The target is tRNA 5-methoxyuridine(34)/uridine 5-oxyacetic acid(34) synthase CmoB, from Pseudomonadota.

Target sequence: MFYHRRSPIEHLLALKDCLVKGGELVLETLVVEGDQHQVLVPEDRYAQMRNVWFLPSVPALELWLRRAGFSDVRCVDVSVTSVEEQRGTEWMKYQSLSDFLDPTDHSKTIEGLPAPIRAVIVAKK

Starting nanobody, numbered sequentially along the chain: QVQLQESGGGLVQAGGSLRLSCAASGSSISTYYVGWYRQAPGKQREFVAISLRRYPYYAGSVKGRFTISRDNAKNTVYLQMNSLEPEDTAVYYCNVNNGRGEYWGQGTQVTVSA

Structure prediction before any mutation:
Amino acid sequence: MFYHRRSPIEHLLALKDCLVKGGELVLETLVVEGDQHQVLVPEDRYAQMRNVWFLPSVPALELWLRRAGFSDVRCVDVSVTSVEEQRGTEWMKYQSLSDFLDPTDHSKTIEGLPAPIRAVIVAKK
Amino acid sequence: QVQLQESGGGLVQAGGSLRLSCAASGSSISTYYVGWYRQAPGKQREFVAISLRRYPYYAGSVKGRFTISRDNAKNTVYLQMNSLEPEDTAVYYCNVNNGRGEYWGQGTQVTVSA
């Protein structure tokens, strides 16, 4: 998972090195709401997960990809995880991301941090 | 629990504008994240725009041309589409999601002629 990486820029560079010239990266990850300057750095747990280091906004992640040397960087999907979306798996039917959201305000995690959004970003080497 | 009905689609020449509306009923959408997706013939449905609490996000192909907004008093979501291109031709779908439920409209056709 990208948001578990302690060195996210080095990870993007390593992913780029694995691509042929003209190849495409498809990166699906959790992000938070914000402008190009927004990166959430949890103090401890995030949605009950340990070792979550960096959660960029979509524009911040796009900027990281461009600075890593990718071209044609574009967001192709943004979605909010729902309880109904999580019901389809036997392993996940009782432990979904929504179980770790504030029950009175699903815009926040149980820890009071901005809720995660799932994004898919596409970029060319 | 939430029913969505899109309107405002139609035929428009390239360079023109349209404003899509998505009327919600059954429940208030004031606490929902709201969005627009589109599907062209023979293609997969693709993301167009989503409005979170403070920051809307747009697909790269529409950024700067399209604007998502909402009017919670009318329980309605809008998509203002400017500088339309033939590549914007698709069925446009409204979407709302609050982490507990996700609901889709039936779609409205947008056709942009050269």

All structures and changes in binding described here come from computation, not from measurement.

The first step pairs R54->K in the nanobody's CDR2 with G99->Y in CDR3, and is predicted to strengthen binding. Position 54 hydrogen bonds to target E33 through its backbone, which lysine does just as arginine did. G99 only grazes the target, whereas Y99 packs against target V80, S98, L101, H106 and A115 and hydrogen bonds to the backbone of P116. Filling this largely nonpolar site probably explains the gain, despite a lost backbone hydrogen bond from binder N98 to target H106, though neither mutation is tested alone. This design becomes the template, the best so far, on which further mutations are made.

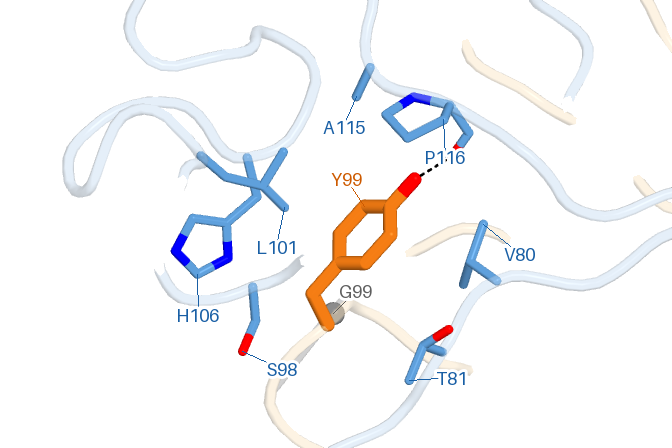
G99->Y near target V80, L101, H106 and P116, with the old side chain in gray, the new one in orange and target residues in blue. In every panel, a dashed line is a polar contact in that particular model; the description keeps to bonds found in a majority of the models.

Combining L52->Y in CDR2 with N97->I in CDR3 is predicted to weaken binding greatly. In the template, L52 rests against target E33 and I117, and N97 against target V80. The variant has no reliable bound model, so its contacts cannot show which larger side chain is responsible. The template is unchanged.

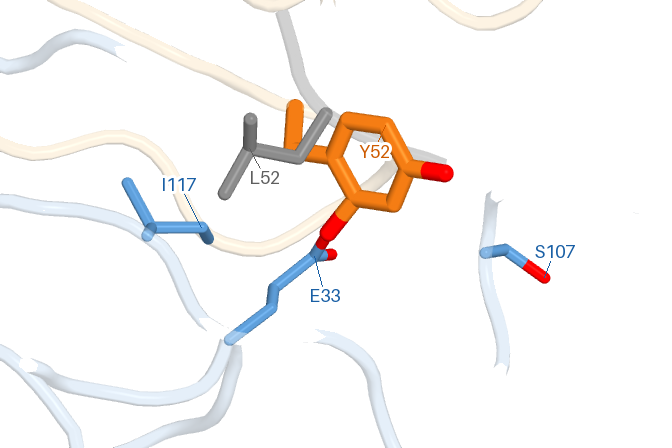
L52->Y beside target E33, S107 and I117.

Next come Y33->R in CDR1, Y55->M and Y99->R, together predicted to be very harmful. No dependable pose emerges, and the variant is dropped. Three packing rings go at once: Y33 on target V80, Y55 along target E33 to D35, and Y99 in its new site. Flexible, charged arginines are plausibly poor substitutes against nonpolar surfaces.

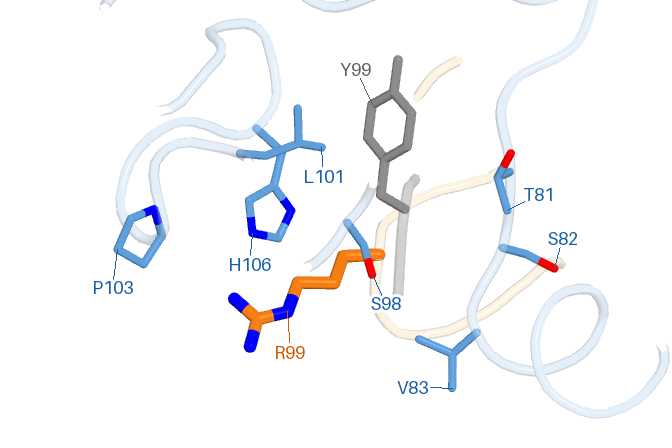
Y99->R, with the variant laid onto the earlier design's pose, near target S98, L101 and H106.

T31->S with R53->T is predicted to be harmless, leaving binding about the same. Position 31, in CDR1, has no lasting contact with either side chain. R53 forms a salt bridge with target D105 and both packs on and hydrogen bonds to target S107. Threonine gives these up, but keeps the backbone hydrogen bond to target E33 and adds another bond to that residue. The exchange appears roughly even, and the template stays.

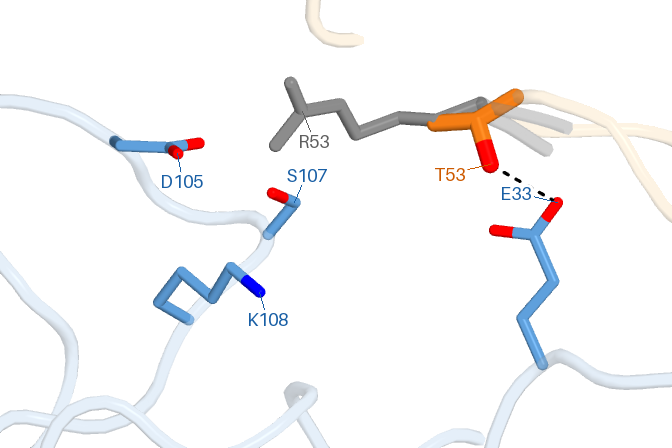
R53->T among target E33, D105 and S107.

The pair L52->A and E102->F is predicted to be strongly harmful and is rejected. Alanine is probably too short to match leucine's packing on target E33 and I117. Phenylalanine removes a CDR3 negative charge that lies near target E85, which might seem useful, but without a credible pose the two effects cannot be separated.

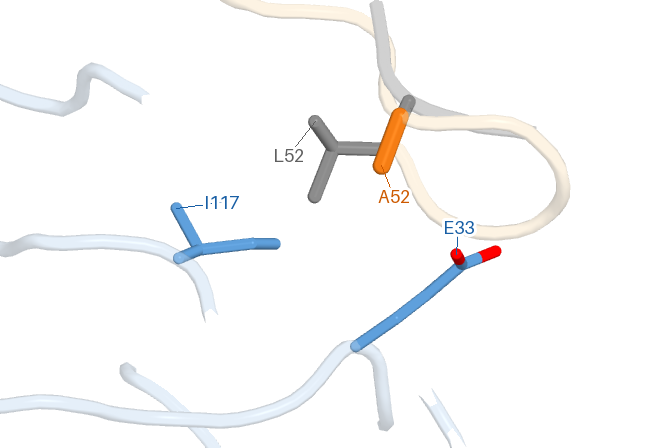
L52->A next to target E33 and I117.

A step with L52->Y, N98->I and E102->Y is predicted to weaken binding severely. Binder N98 only brushes target V80 and T81, so L52 is the main packing residue replaced. Again, removing the charge near target E85 brings no rescue. The binder cannot be placed with confidence, and the template stands.

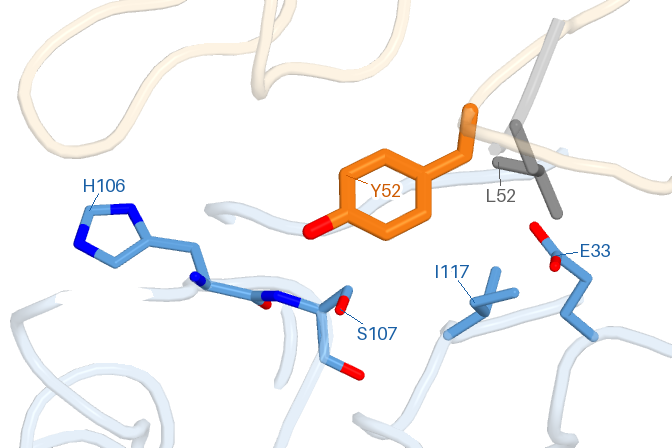
L52->Y with target E33, H106, S107 and I117.

Making three consecutive CDR2 residues aromatic, through L52->Y, R53->F and K54->Y, is predicted to weaken binding. Y52 packs on target E33 and S107 and hydrogen bonds to the backbone of H106, but loses leucine's contact with I117, which binder Y33 picks up. F53 retains packing on target S107 without arginine's salt bridge or its hydrogen bond to that serine, while Y54 adds packing on target E33. The backbone bonds to E33 survive. Extra ring surface seems not to repay what is lost, and the mutations are discarded.

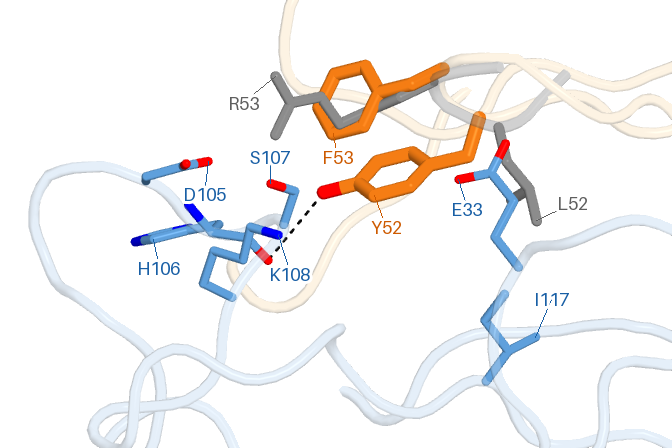
R53->F and L52->Y near target E33, D105, H106, S107 and I117.

Y33->H together with G101->M is predicted to be harmful, so neither is kept. Histidine packs on target V80 as tyrosine does, and CDR3 position 101 has no steady contact before or after. The contacts leave this result unexplained, although a more polar ring or a stiffer loop could contribute.

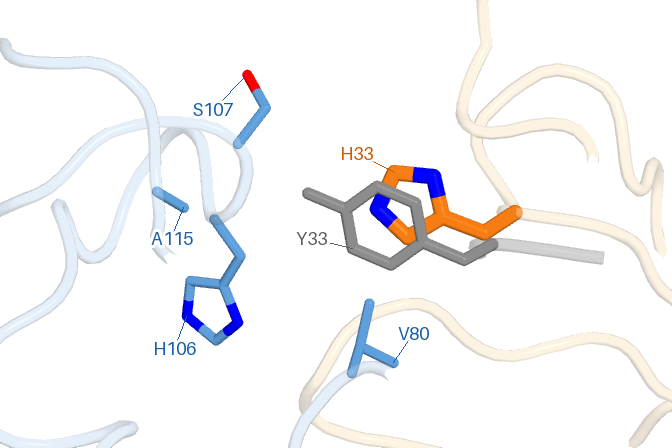
Y33->H near target V80, H106 and A115.

Two prolines, Y57->P in CDR2 and R100->P in CDR3, are predicted to weaken binding sharply, and the template is retained. Y57 packs on target V58, P59 and V78 and hydrogen bonds to the backbone of G34, while R100 lies against target H106. Proline has little reach, cannot donate a hydrogen bond and restricts the backbone. Any of these could explain why no trustworthy pose is found.

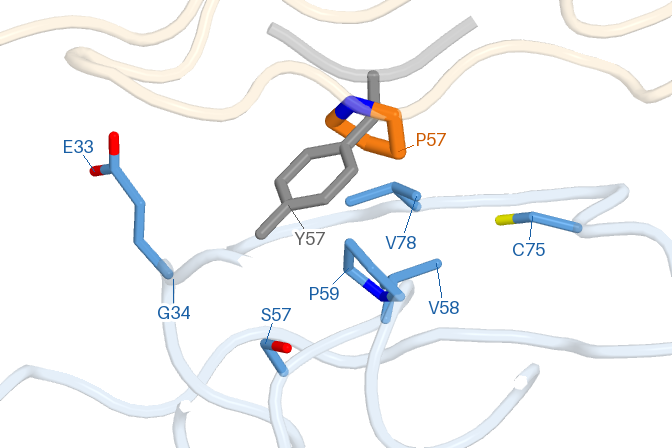
Y57->P beside target G34, V58, P59 and V78.

Introducing N97->D and R100->D is predicted to be harmful. D97 still packs on target V80 and adds packing and hydrogen bonds with T81. D100 swaps packing on target H106 for a hydrogen bond, and binder R53 loses its bond to target S107. New hydrogen bonds need not be a net gain, since carboxylates are costly to remove from water, and this face of the target already carries acidic residues. Neither aspartate is adopted.

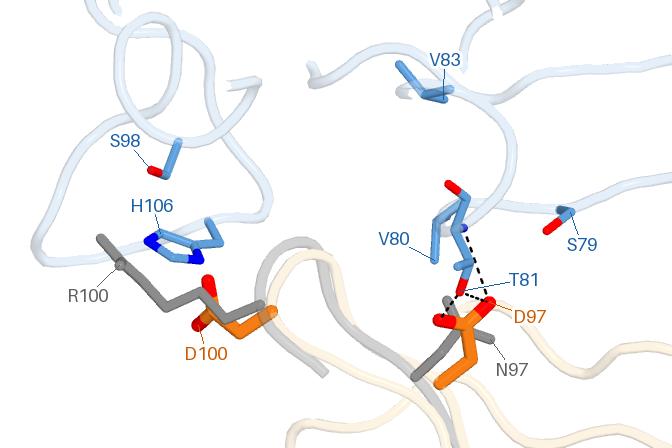
N97->D and R100->D near target V80, T81 and H106.

Y33->W, with the reversion K54->R, is predicted to weaken binding and is set aside. Tryptophan keeps the contact with target V80 and extends to I117, and position 54 keeps its backbone bond to target E33. Binder R53, however, stops packing on target S107. The larger ring may disturb its neighbors, but the reversion could share the blame.

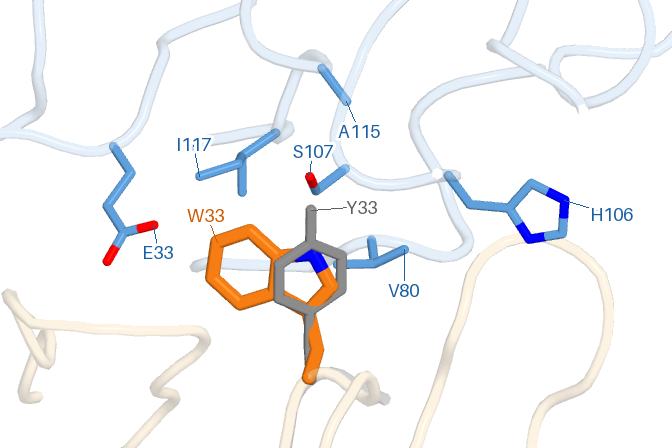
Y33->W among target V80, S107 and I117.

The combination of R53->T, Y55->N and G101->S is predicted to strengthen binding. T53 again trades target D105 and S107 for an extra hydrogen bond to E33. N55 keeps the backbone bond to target E33 but sheds tyrosine's packing, and S101 lightly touches target T81. Elsewhere, binder K54 now packs on target E33 and framework F47 gains a backbone-to-backbone hydrogen bond with target V76, while binder N97 and Y99 lose packing on target V80 and A115, respectively. Smaller CDR2 side chains may let the binder settle more comfortably, though no single mutation can be credited. All three enter the template.

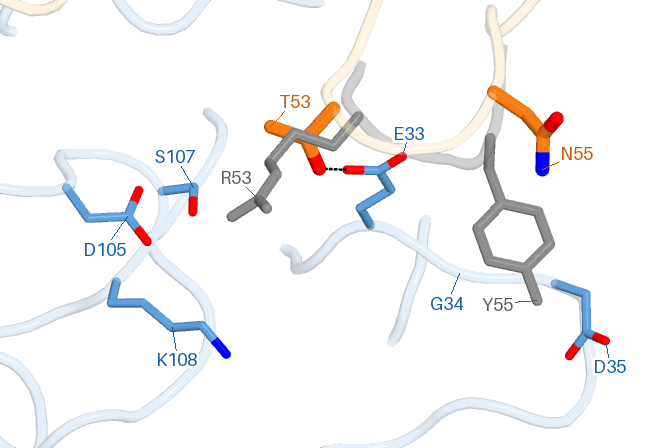
R53->T and Y55->N near target E33, G34, D35, D105 and S107.

K54->N plus N97->H is predicted to be harmful. N54 reproduces lysine's contacts with target E33. H97 preserves asparagine's hydrogen bond to the backbone of target V80 and adds packing on S79 and V80, but the bond between binder F47 and target V76 disappears. The bulkier ring may nudge the framework away, and losing a positive charge near target E33 may also matter. The template stays as it is.

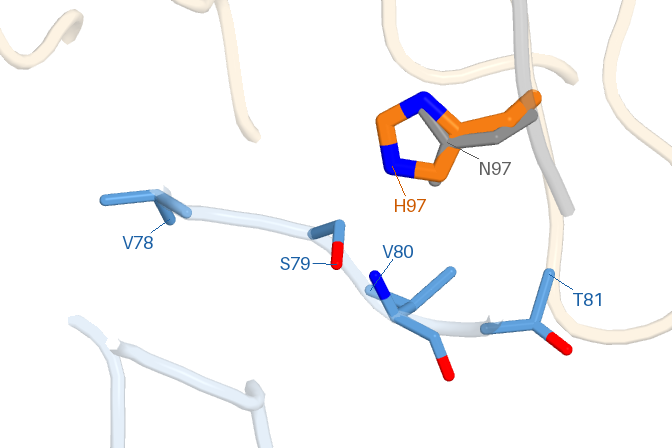
N97->H alongside target S79, V80 and T81.

With L52->P and Y99->L, binding is predicted to weaken greatly, and the variant is abandoned without a reliable pose. Proline replaces the leucine on target E33 and I117 and constrains CDR2. Leucine at 99 remains nonpolar, but lacks the ring that packs on target V80, L97, L101 and H106, as well as the hydroxyl suited to bonding with the backbone of P116.

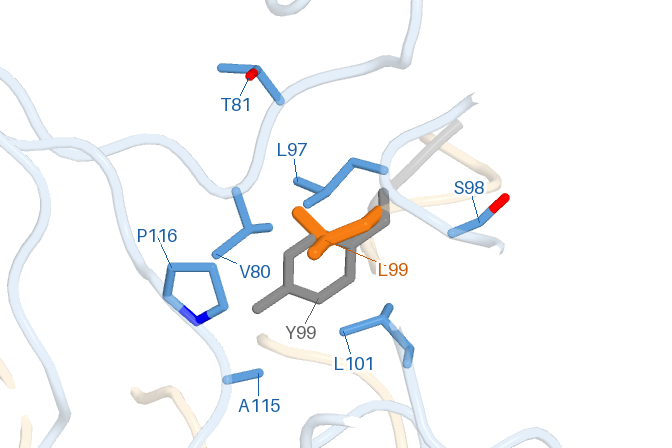
Y99->L near target V80, L97, L101 and P116.

Changing N97->S, N98->L and Y99->W in CDR3 is predicted to be very harmful. In the template, binder N97 hydrogen bonds to the backbone of target V80, and the backbone of binder N98 to target T81. Tryptophan may be too broad for the site that Y99 fills, but no convincing pose is available to check this. None of the three is retained.

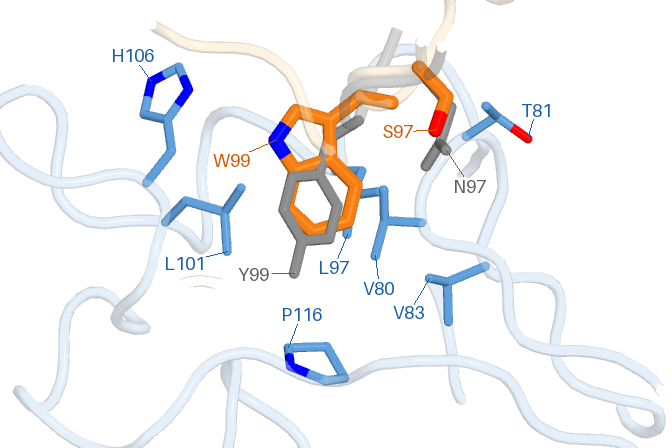
Y99->W and N97->S near target V80, T81, L101 and H106.

The step combining P56->S in CDR2 with N97->A is predicted to be helpful. Position 56 has no steady contact either way, and alanine merely skims target V80 and T81, giving up asparagine's hydrogen bond. Other contacts rearrange: binder N55 packs on target E33 and G34, and framework G60 forms a backbone-to-backbone bond with target C75. Lost are the bonds from binder Y37 and F47 to target D77 and V76, and the packing of binder K54 on target E33. A freer CDR2 or a smaller residue at 97 may allow a better overall fit. Both mutations join the template.

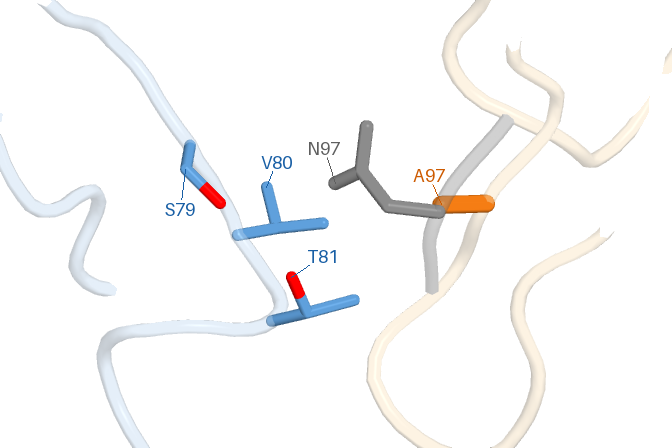
N97->A beside target S79, V80 and T81.

Y33->V, Y57->L and Y99->N are together predicted to weaken binding severely. V33 still packs on target V80, and L57 on target V58, P59 and V78, though without the hydrogen bond to G34. N99 gains a backbone bond with target S82, but of tyrosine's contacts keeps only target L101. The pose shifts and binder G60 loses its bond to target C75. The tyrosines probably help fix the binder's orientation, and the template keeps them.

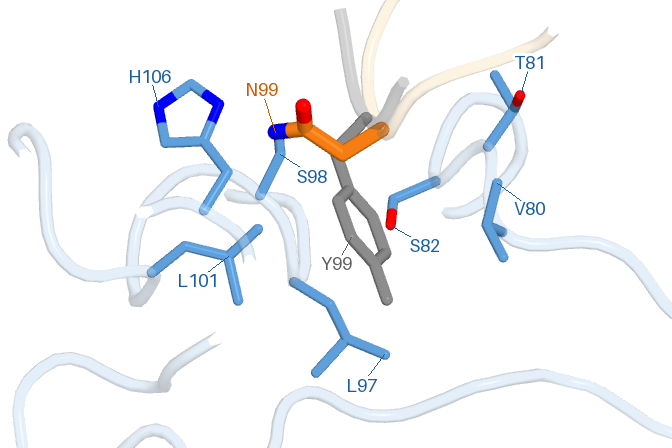
Y99->N near target V80, S82, L101 and H106.

Pairing L52->Y with Y99->W is predicted to be highly harmful, so the template holds. Both mutations enlarge a residue that already packs well, L52 on target E33 and I117, and Y99 between target V80, L97, L101, H106 and A115. Crowding is a reasonable guess, although the variant yields no dependable structure.

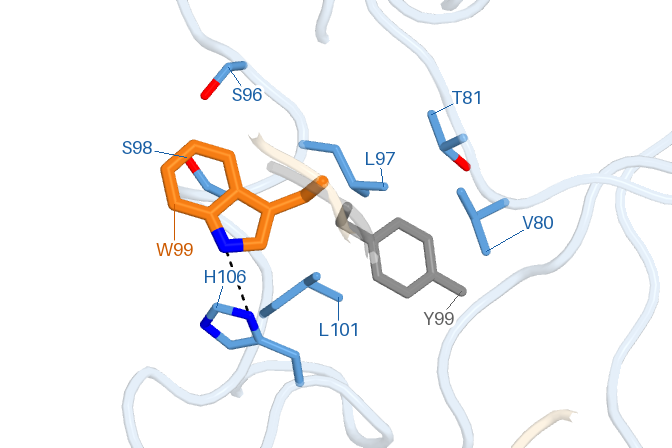
Y99->W among target V80, L97, L101 and H106.

T31->S with N55->G is predicted to weaken binding and is not carried forward. Position 31 again makes no steady contact. G55 keeps the backbone bond to target E33 but loses asparagine's packing on E33 and G34. Binder K54 regains packing on target E33, while framework K63 loses its salt bridge to target E62. Since T31->S was part of a neutral step earlier, the glycine, with its lost packing and added flexibility, is the likelier cause.

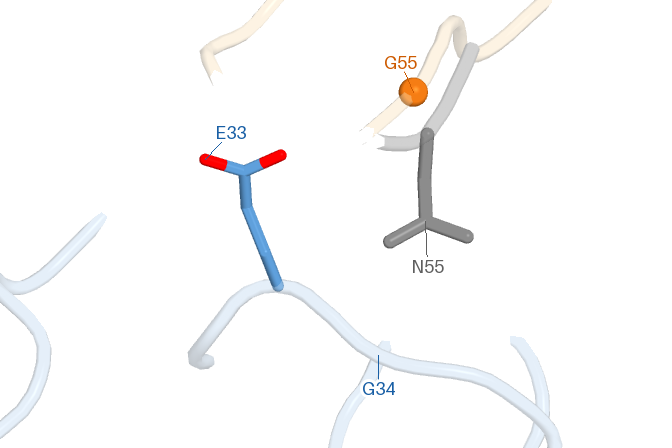
N55->G next to target E33 and G34.

The best design is the template carrying R53->T, R54->K, Y55->N, P56->S, N97->A, G99->Y and G101->S. It is predicted to bind far more strongly than the starting nanobody, with moderate confidence in the modelled interface.

Final sequence: QVQLQESGGGLVQAGGSLRLSCAASGSSISTYYVGWYRQAPGKQREFVAISLTKNSYYAGSVKGRFTISRDNAKNTVYLQMNSLEPEDTAVYYCNVANYRSEYWGQGTQVTVSA

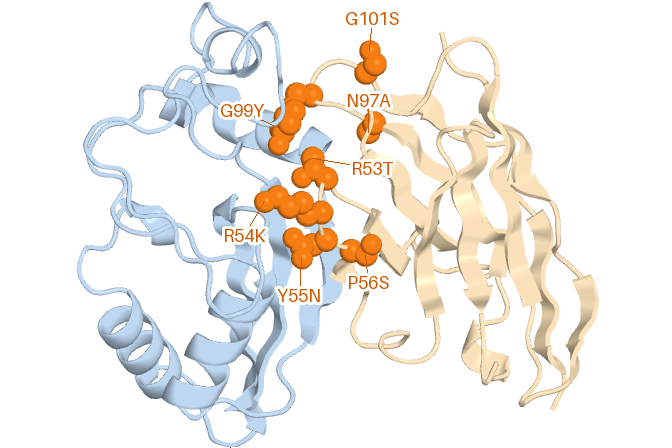
The final complex, with the target in pale blue, the binder in pale orange and side chains that differ from the start as orange spheres.

Against this target, the predictions favor a tyrosine at binder position 99, packed among target V80, L97, L101, H106 and A115 and hydrogen bonded to the backbone of P116. They also favor Y33 on target V80, a medium-sized nonpolar L52 on target E33 and I117, and Y57 across target V58, P59 and V78 with its bond to G34. Every variant replacing one of these four is predicted to bind less well, though always with other mutations present. Binder F47 and I50 cover the target strand around V78, G60 and K63 reach target C75 and E62, and R100 and E102 meet target H106 and T81.

Around target E33, the predictions favor backbone hydrogen bonds from binder positions 53 to 55, with compact polar side chains at 53 and 55 and lysine at 54. Alanine suffices at binder position 97. Designs are predicted to fare worse with prolines at contact positions, added aspartates in CDR3, glycine at 55, a run of aromatics in CDR2, or tryptophan in place of the packing tyrosines at 33 and 99.